# Side-chain edits to a minibinder for ribosomal protein S18-alanine N-acetyltransferase

The target is ribosomal protein S18-alanine N-acetyltransferase.

Target sequence: METFRIRLARTDDIPALAAIDAECFSEPWSESGFADFLSGDSAVCAVAEEDGQVVGYAGMLVSFGDGDITNIAVTAGYRRRGIASGLIRGLKRTPGVTRLFLEVRESNAGARALYEREGFVIDGRRRNFYSHPREDAVLMSLCCGGNGDTLCCPDGQQ

Starting binder sequence: MSRAEKVRRAEELVREFRSKEYSPHQAYLMLVVLLKKLLRLLGISGDPDDDPFSISPRSSKGAMEELEKRIDALLEALRSQ

All structures and binding effects described here are computed, not measured.

## The second helix and its flanking loops

Trial 1 changes binder histidine 25 to methionine and arginine 58 to phenylalanine. His25 lies against target Trp29, Gly33 and Asp36, while Arg58, in the long loop after the second helix, engages target Asp21, Phe25 and Tyr57. Should these edits be adopted, the target is predicted to be held about as tightly, so the starting design remains the parent, the best design so far. Met25 keeps the histidine's neighbours, but Phe58 finds no lasting partner, suggesting that the arginine's contacts are dispensable or offset here.

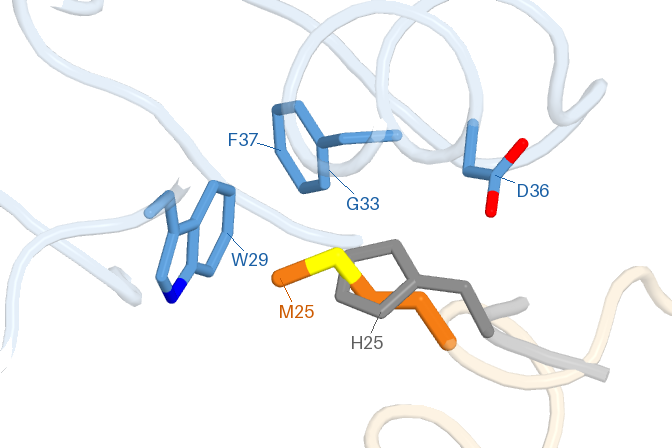
Binder histidine 25 to methionine beside target Trp29, Gly33, Asp36 and Phe37, with the old side chain gray, the new one orange and target residues blue. Throughout, dashed lines are the polar contacts of just the one model drawn; a bond that most other predictions lack is treated as absent in the text.

Trial 2 changes binder lysine 36 to valine and aspartate 49 to isoleucine. Lys36, on the second helix, forms a salt bridge with target Glu103; Asp49 grazes target Arg127. Under these edits, predicted binding is worse. Val36 touches target Glu103 and Phe129, Ile49 has no partner, and the binder shifts, drawing its first helix off target Phe64. The lost charge pair is a plausible cause.

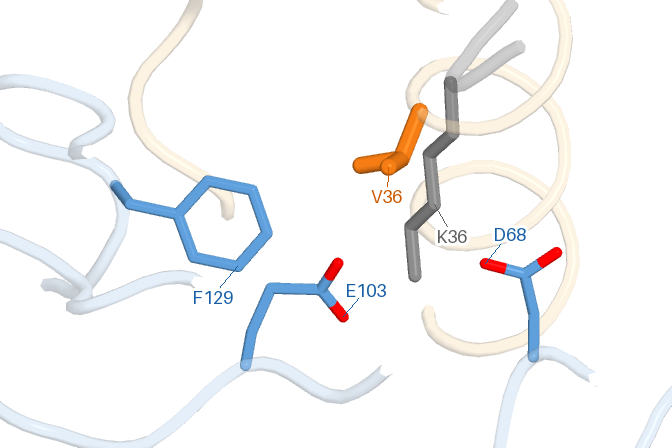
Binder lysine 36 to valine, with target Asp68, Glu103 and Phe129.

Trial 3 changes binder arginine 9 to glutamine and serine 45 to tyrosine. Arg9, on the first helix, makes no steady contact, and Ser45, in the long loop, only brushes target Arg125. Modelled in complex with the target, the variant is seemingly a stronger binder and becomes the parent. Tyr45 lies against target Glu103, Arg126 and Leu139, hydrogen-bonding to Glu103 and, through its backbone, to Arg126. Gln9 remains uninvolved, so the ring probably helps by filling space that serine leaves open, although neither edit is tested alone.

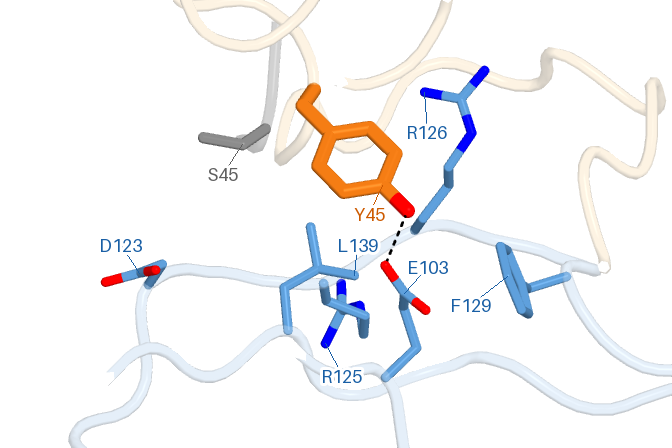
Binder serine 45 to tyrosine, with target Glu103, Arg126, Leu139 and their neighbours.

Trial 4 changes binder serine 23 to threonine, histidine 25 to phenylalanine, isoleucine 44 to leucine and aspartate 50 to glycine. Ser23 hydrogen-bonds to target Asp36, and His25 meets target Trp29 and Asp36 while bonding to the Gly33 backbone. Ile44 and Asp50 skim target Arg126 and Arg127, respectively. Against the target, this variant is predicted to outperform the parent, and all four edits are carried forward. Thr23 keeps its hydrogen bond and adds packing, while Phe25 covers the histidine's patch without one. Leu44 stays marginal and Gly50 loses contact. Better nonpolar packing around target Trp29 and Asp36 may account for the gain.

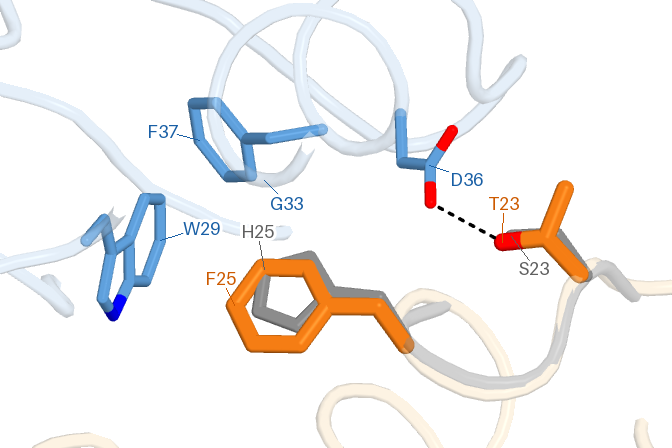
Binder histidine 25 to phenylalanine and serine 23 to threonine, with target Trp29, Gly33, Asp36 and Phe37.

## The helix face and the target's Arg126 loop

Trial 5 changes binder leucine 29 to phenylalanine and lysine 36 to aspartate. Leu29 rests against target Trp29 and Phe37, and Lys36 pairs with target Glu103. In this variant, the modelled bond with the target is weaker than in the parent. Phe29 exchanges target Phe37 for Leu61. Asp36 of the binder reaches target Arg126 but sits near the like charges of target Asp68 and Glu103, a repulsion that probably outweighs the new salt bridge.

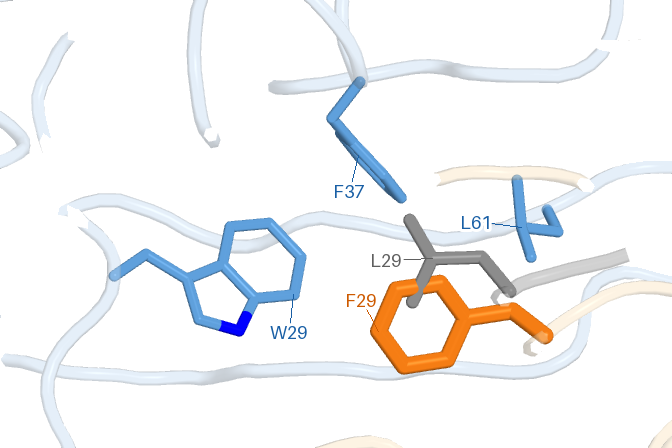
Binder leucine 29 to phenylalanine, with target Trp29, Phe37 and Leu61.

Trial 6 changes binder phenylalanine 53 to tryptophan and serine 54 to asparagine. Phe53 grazes target Arg126, and Ser54 hydrogen-bonds to the backbone of target Phe129. Predicted affinity is essentially unaltered, and the parent stands. Trp53 bonds through its backbone to target Arg126, while Asn54 bonds to the target's Arg127 backbone and leans on Phe129. Polar contacts seem largely to be traded.

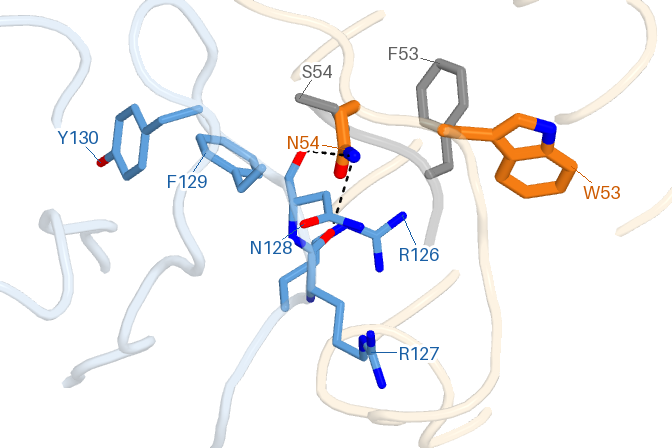
Binder serine 54 to asparagine and phenylalanine 53 to tryptophan, with the target loop from Arg126 to Tyr130.

Trial 7 changes binder phenylalanine 53 to tyrosine and serine 59 to glycine, at positions that lightly touch target Arg126 and Glu27, respectively. Should both be adopted, the target is expected to be held about equally tightly. Gly59 loses contact, and Tyr53, like tryptophan, bonds to target Arg126 through its backbone, so the choice of ring appears to matter little.

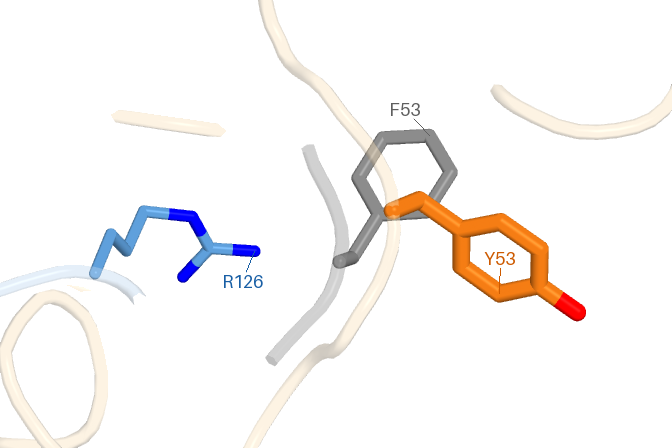
Binder phenylalanine 53 to tyrosine, with target Arg126.

Trial 8 changes binder glutamine 26 to methionine and serine 54 to asparagine. Gln26, on the second helix, hydrogen-bonds to target Ser39 and the Asp36 backbone; Ser54 bonds to the target's Phe129 backbone. Under these edits, computed binding is effectively unaffected. Met26 lies against target Asp36 and Phe37, perhaps replacing polar bonds with packing of similar value. Asn54 merely skims target Asn128 and Phe129.

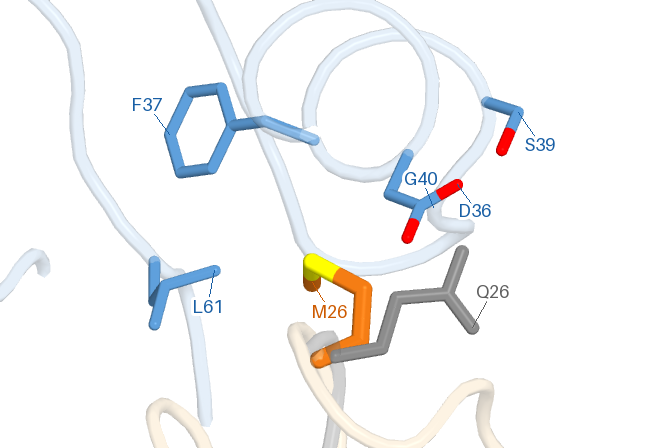
Binder glutamine 26 to methionine, with target Asp36, Phe37, Ser39, Gly40 and Leu61.

Trial 9 changes binder lysine 36 to glutamate and serine 59 to threonine. Lys36 pairs with target Glu103, and Ser59 brushes target Glu27. The modelled variant is seemingly a weaker binder than the parent. Thr59 stays peripheral. Glu36 pairs with target Arg126 but lies close to the like charge of Glu103, and binder Tyr45 loses its side-chain contacts with both. Together with the valine and aspartate variants, this suggests that position 36 needs its positive charge.

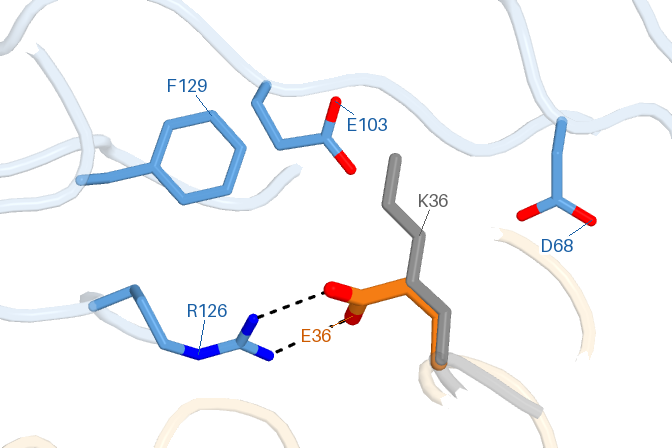
Binder lysine 36 to glutamate, with target Asp68, Glu103, Arg126 and Phe129.

## The end of the second helix and the long loop

Trial 10 changes binder leucine 39 to tryptophan and isoleucine 55 to leucine. These residues just reach target Arg126 and Phe129, respectively. The variant is predicted to perform on par with the parent. Both new side chains meet their partners more fully, but binder Tyr45 gives up target Glu103 and its packing against Arg126, which may cancel the benefit.

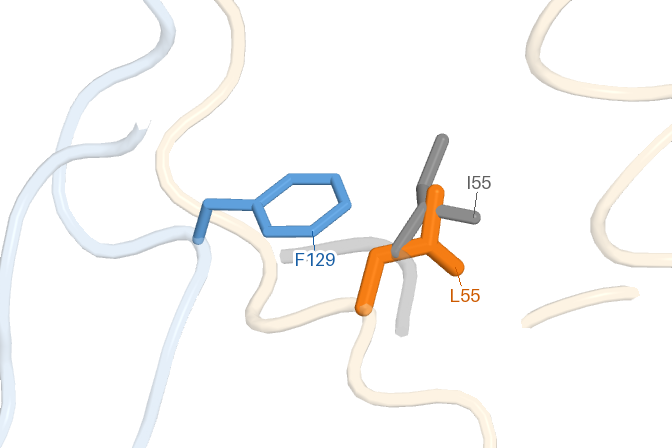
Binder isoleucine 55 to leucine, with target Phe129.

Trial 11 changes binder valine 33 to proline, arginine 40 to tryptophan, isoleucine 55 to histidine and lysine 61 to isoleucine. Val33 sits against target Leu61 and Asp68, and Arg40 pairs with target Asp68 while lying on Phe101. Ile55 grazes target Phe129, and Lys61 has no steady partner. In this variant, the bond with the target is predicted to be weaker. Trp40 touches target Arg99 and Phe101 but cannot form the salt bridge. Pro33 keeps the valine's contacts yet may distort the helix, and His55 and Ile61 add nothing. Either helix edit could be responsible.

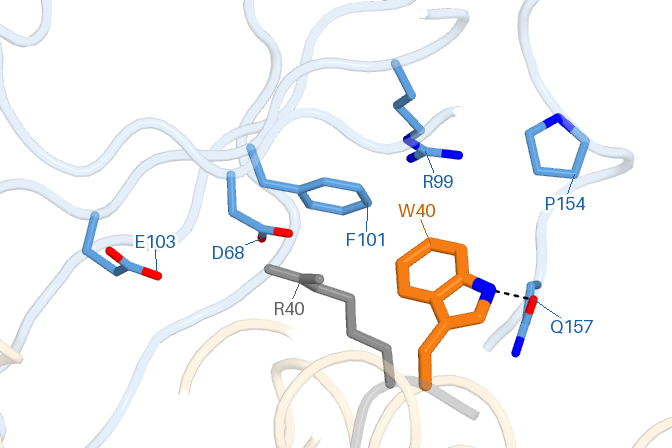
Binder arginine 40 to tryptophan, with target Asp68, Arg99, Phe101 and nearby residues.

Trial 12 changes binder arginine 40 to glutamine, leucine 44 to valine, isoleucine 55 to methionine and arginine 58 to glutamate. The arginines pair with target Asp68 and Asp21, respectively, while Leu44 and Ile55 skim target Arg126 and Phe129. Predicted affinity is severely compromised. The binder shifts, both salt bridges vanish, and none of the new side chains makes more than a glancing contact. Because trial 1 tolerates losing Arg58, the likelier causes are the loss of Arg40 or the added negative charge near an acidic surface.

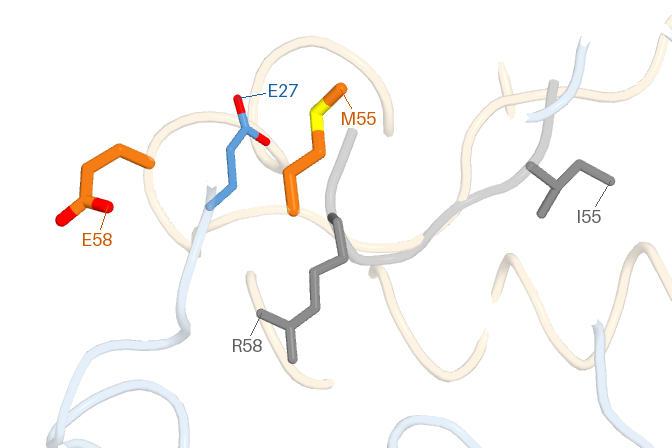
Binder arginine 58 to glutamate and isoleucine 55 to methionine, with target Glu27 and the old binder superimposed on the new pose.

Trial 13 changes binder arginine 40 to isoleucine, glycine 46 to valine, phenylalanine 53 to tyrosine and proline 57 to leucine. Arg40 engages target Asp68 and Phe101, Gly46 and Phe53 brush the target around Arg125 and Arg126, and Pro57 rests on target Thr70. Should these edits be adopted, the target is predicted to be held far more weakly. Ile40 scarcely reaches target Phe101 and Val46 stays marginal, while Tyr53 and Leu57 meet target Arg126 and Thr70. The missing Arg40 salt bridge is again suspect, though replacing glycine and proline may also disturb the loop.

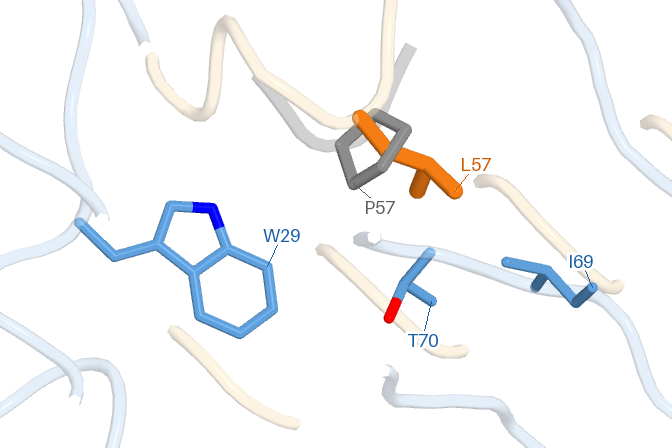
Binder proline 57 to leucine, with target Trp29, Ile69 and Thr70.

## The target surfaces around Ser63 and Phe129

Trial 14 changes binder lysine 37 to arginine and tyrosine 45 to tryptophan. Lys37, on the second helix, bonds to target Ser63 and Asp66; Tyr45 meets target Glu103, Arg126 and Leu139. Under these edits, predicted binding is about the same. Arg37 retains target Ser63 and moves its salt bridge to Asp68. Trp45 loses the hydrogen bond to target Glu103 but extends to Phe129. Each apparently preserves its predecessor's role.

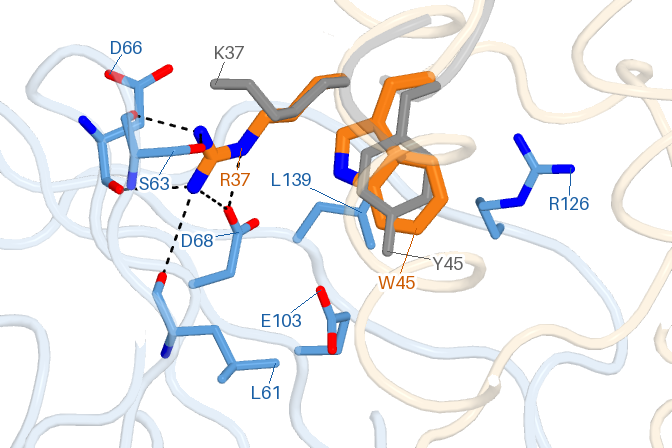
Binder lysine 37 to arginine and tyrosine 45 to tryptophan, with target residues including Ser63, Asp68, Glu103 and Arg126.

Trial 15 changes binder glutamate 16 to phenylalanine and lysine 37 to glutamine. Glu16, on the first helix, touches target Phe64, and Lys37 engages target Ser63 and Asp66. In the modelled complex, the variant is seemingly no different as a binder. Phe16 covers target Ser63 and Phe64, while Gln37 keeps only a hydrogen bond to Ser63. The lysine's salt bridge is either dispensable or compensated by the new ring.

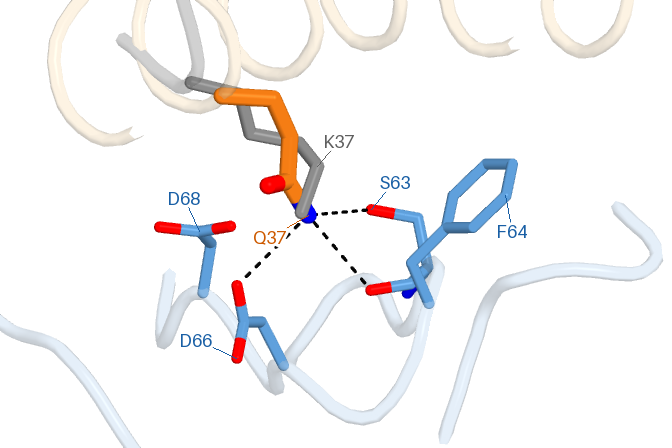
Binder lysine 37 to glutamine, with target Ser63, Phe64, Asp66 and Asp68.

Trial 16 changes binder tyrosine 45 to phenylalanine and isoleucine 55 to leucine. Tyr45 hydrogen-bonds to target Glu103 beside Arg126 and Leu139, and Ile55 grazes target Phe129. This variant is computed to perform on par with the parent. Phe45 loses target Glu103 but keeps Arg126 and Leu139, and Leu55 settles against target Arg126 and Phe129. The ring at position 45 therefore seems more important than its hydroxyl.

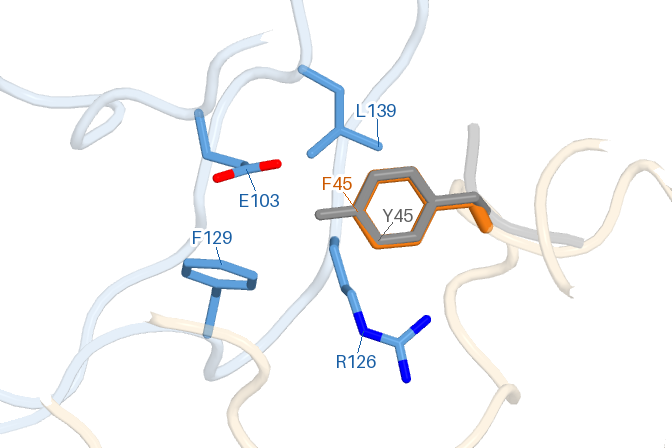
Binder tyrosine 45 to phenylalanine, with target Glu103, Arg126, Phe129 and Leu139.

Trial 17 changes binder arginine 3 to histidine and serine 54 to asparagine. Arg3, on the first helix, has no lasting target contact; Ser54 bonds to the target's Phe129 backbone. In this variant, the predicted bond with the target is stronger than in the parent, and both edits are kept. His3 stays uninvolved. Asn54 hydrogen-bonds to target Arg126 and the backbones of Arg127 and Asn128, and binder Gly46 and Asp49 gain bonds to target Arg125 and Arg127. This network may explain the gain, but Asn54 brings none in trials 6 and 8, and the contacts do not reveal what His3 contributes.

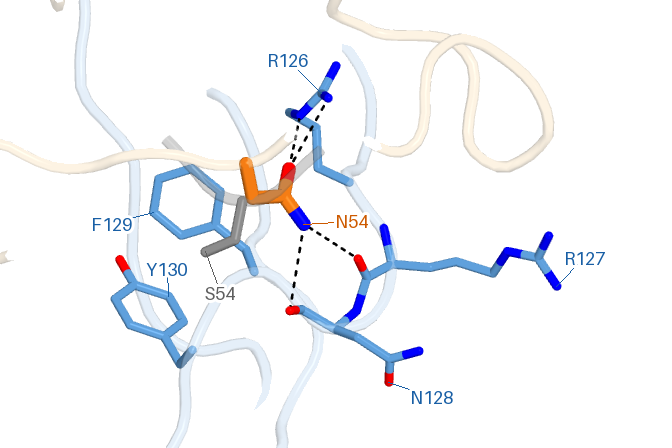
Binder serine 54 to asparagine, with the target loop from Arg126 to Tyr130.

## The interface as a whole

The best design combines the edits of trials 3, 4 and 17. It is predicted to bind far better than the starting design, and its interface is modelled with confidence.

Final binder sequence: MSHAEKVRQAEELVREFRSKEYTPFQAYLMLVVLLKKLLRLLGLYGDPDGDPFNISPRSSKGAMEELEKRIDALLEALRSQ

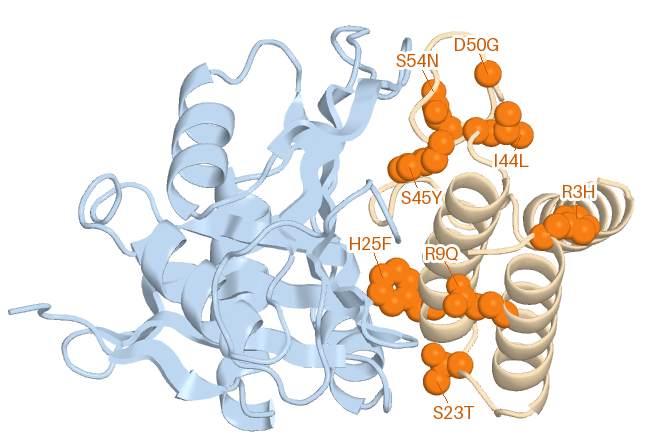
The final complex, with the target pale blue, the binder pale orange and side chains that differ from the start as orange spheres.

The predictions favor a helix that presents positive charge to the target's acidic patch, with binder Lys36 facing Glu103 and Arg40 facing Asp68. Every variant replacing either is predicted to bind worse, although each carries other edits. Binder positions 37 and 58 appear more forgiving. Along the same helix, nonpolar Phe25, Leu29, Met30 and Val33 cover target Trp29, Phe37 and Leu61, while binder Thr23 and Gln26 hydrogen-bond to target Asp36.

In the binder's long loop, the models favor an aromatic ring at position 45 against target Arg126 and Leu139 and, more tentatively, asparagine at 54 along the target's Arg126 to Phe129 loop. They argue against acidic residues at binder position 36 and uncharged ones at 36 or 40. With less certainty, they also discourage proline within the second helix, glutamate at 58, and replacing binder Gly46 or Pro57.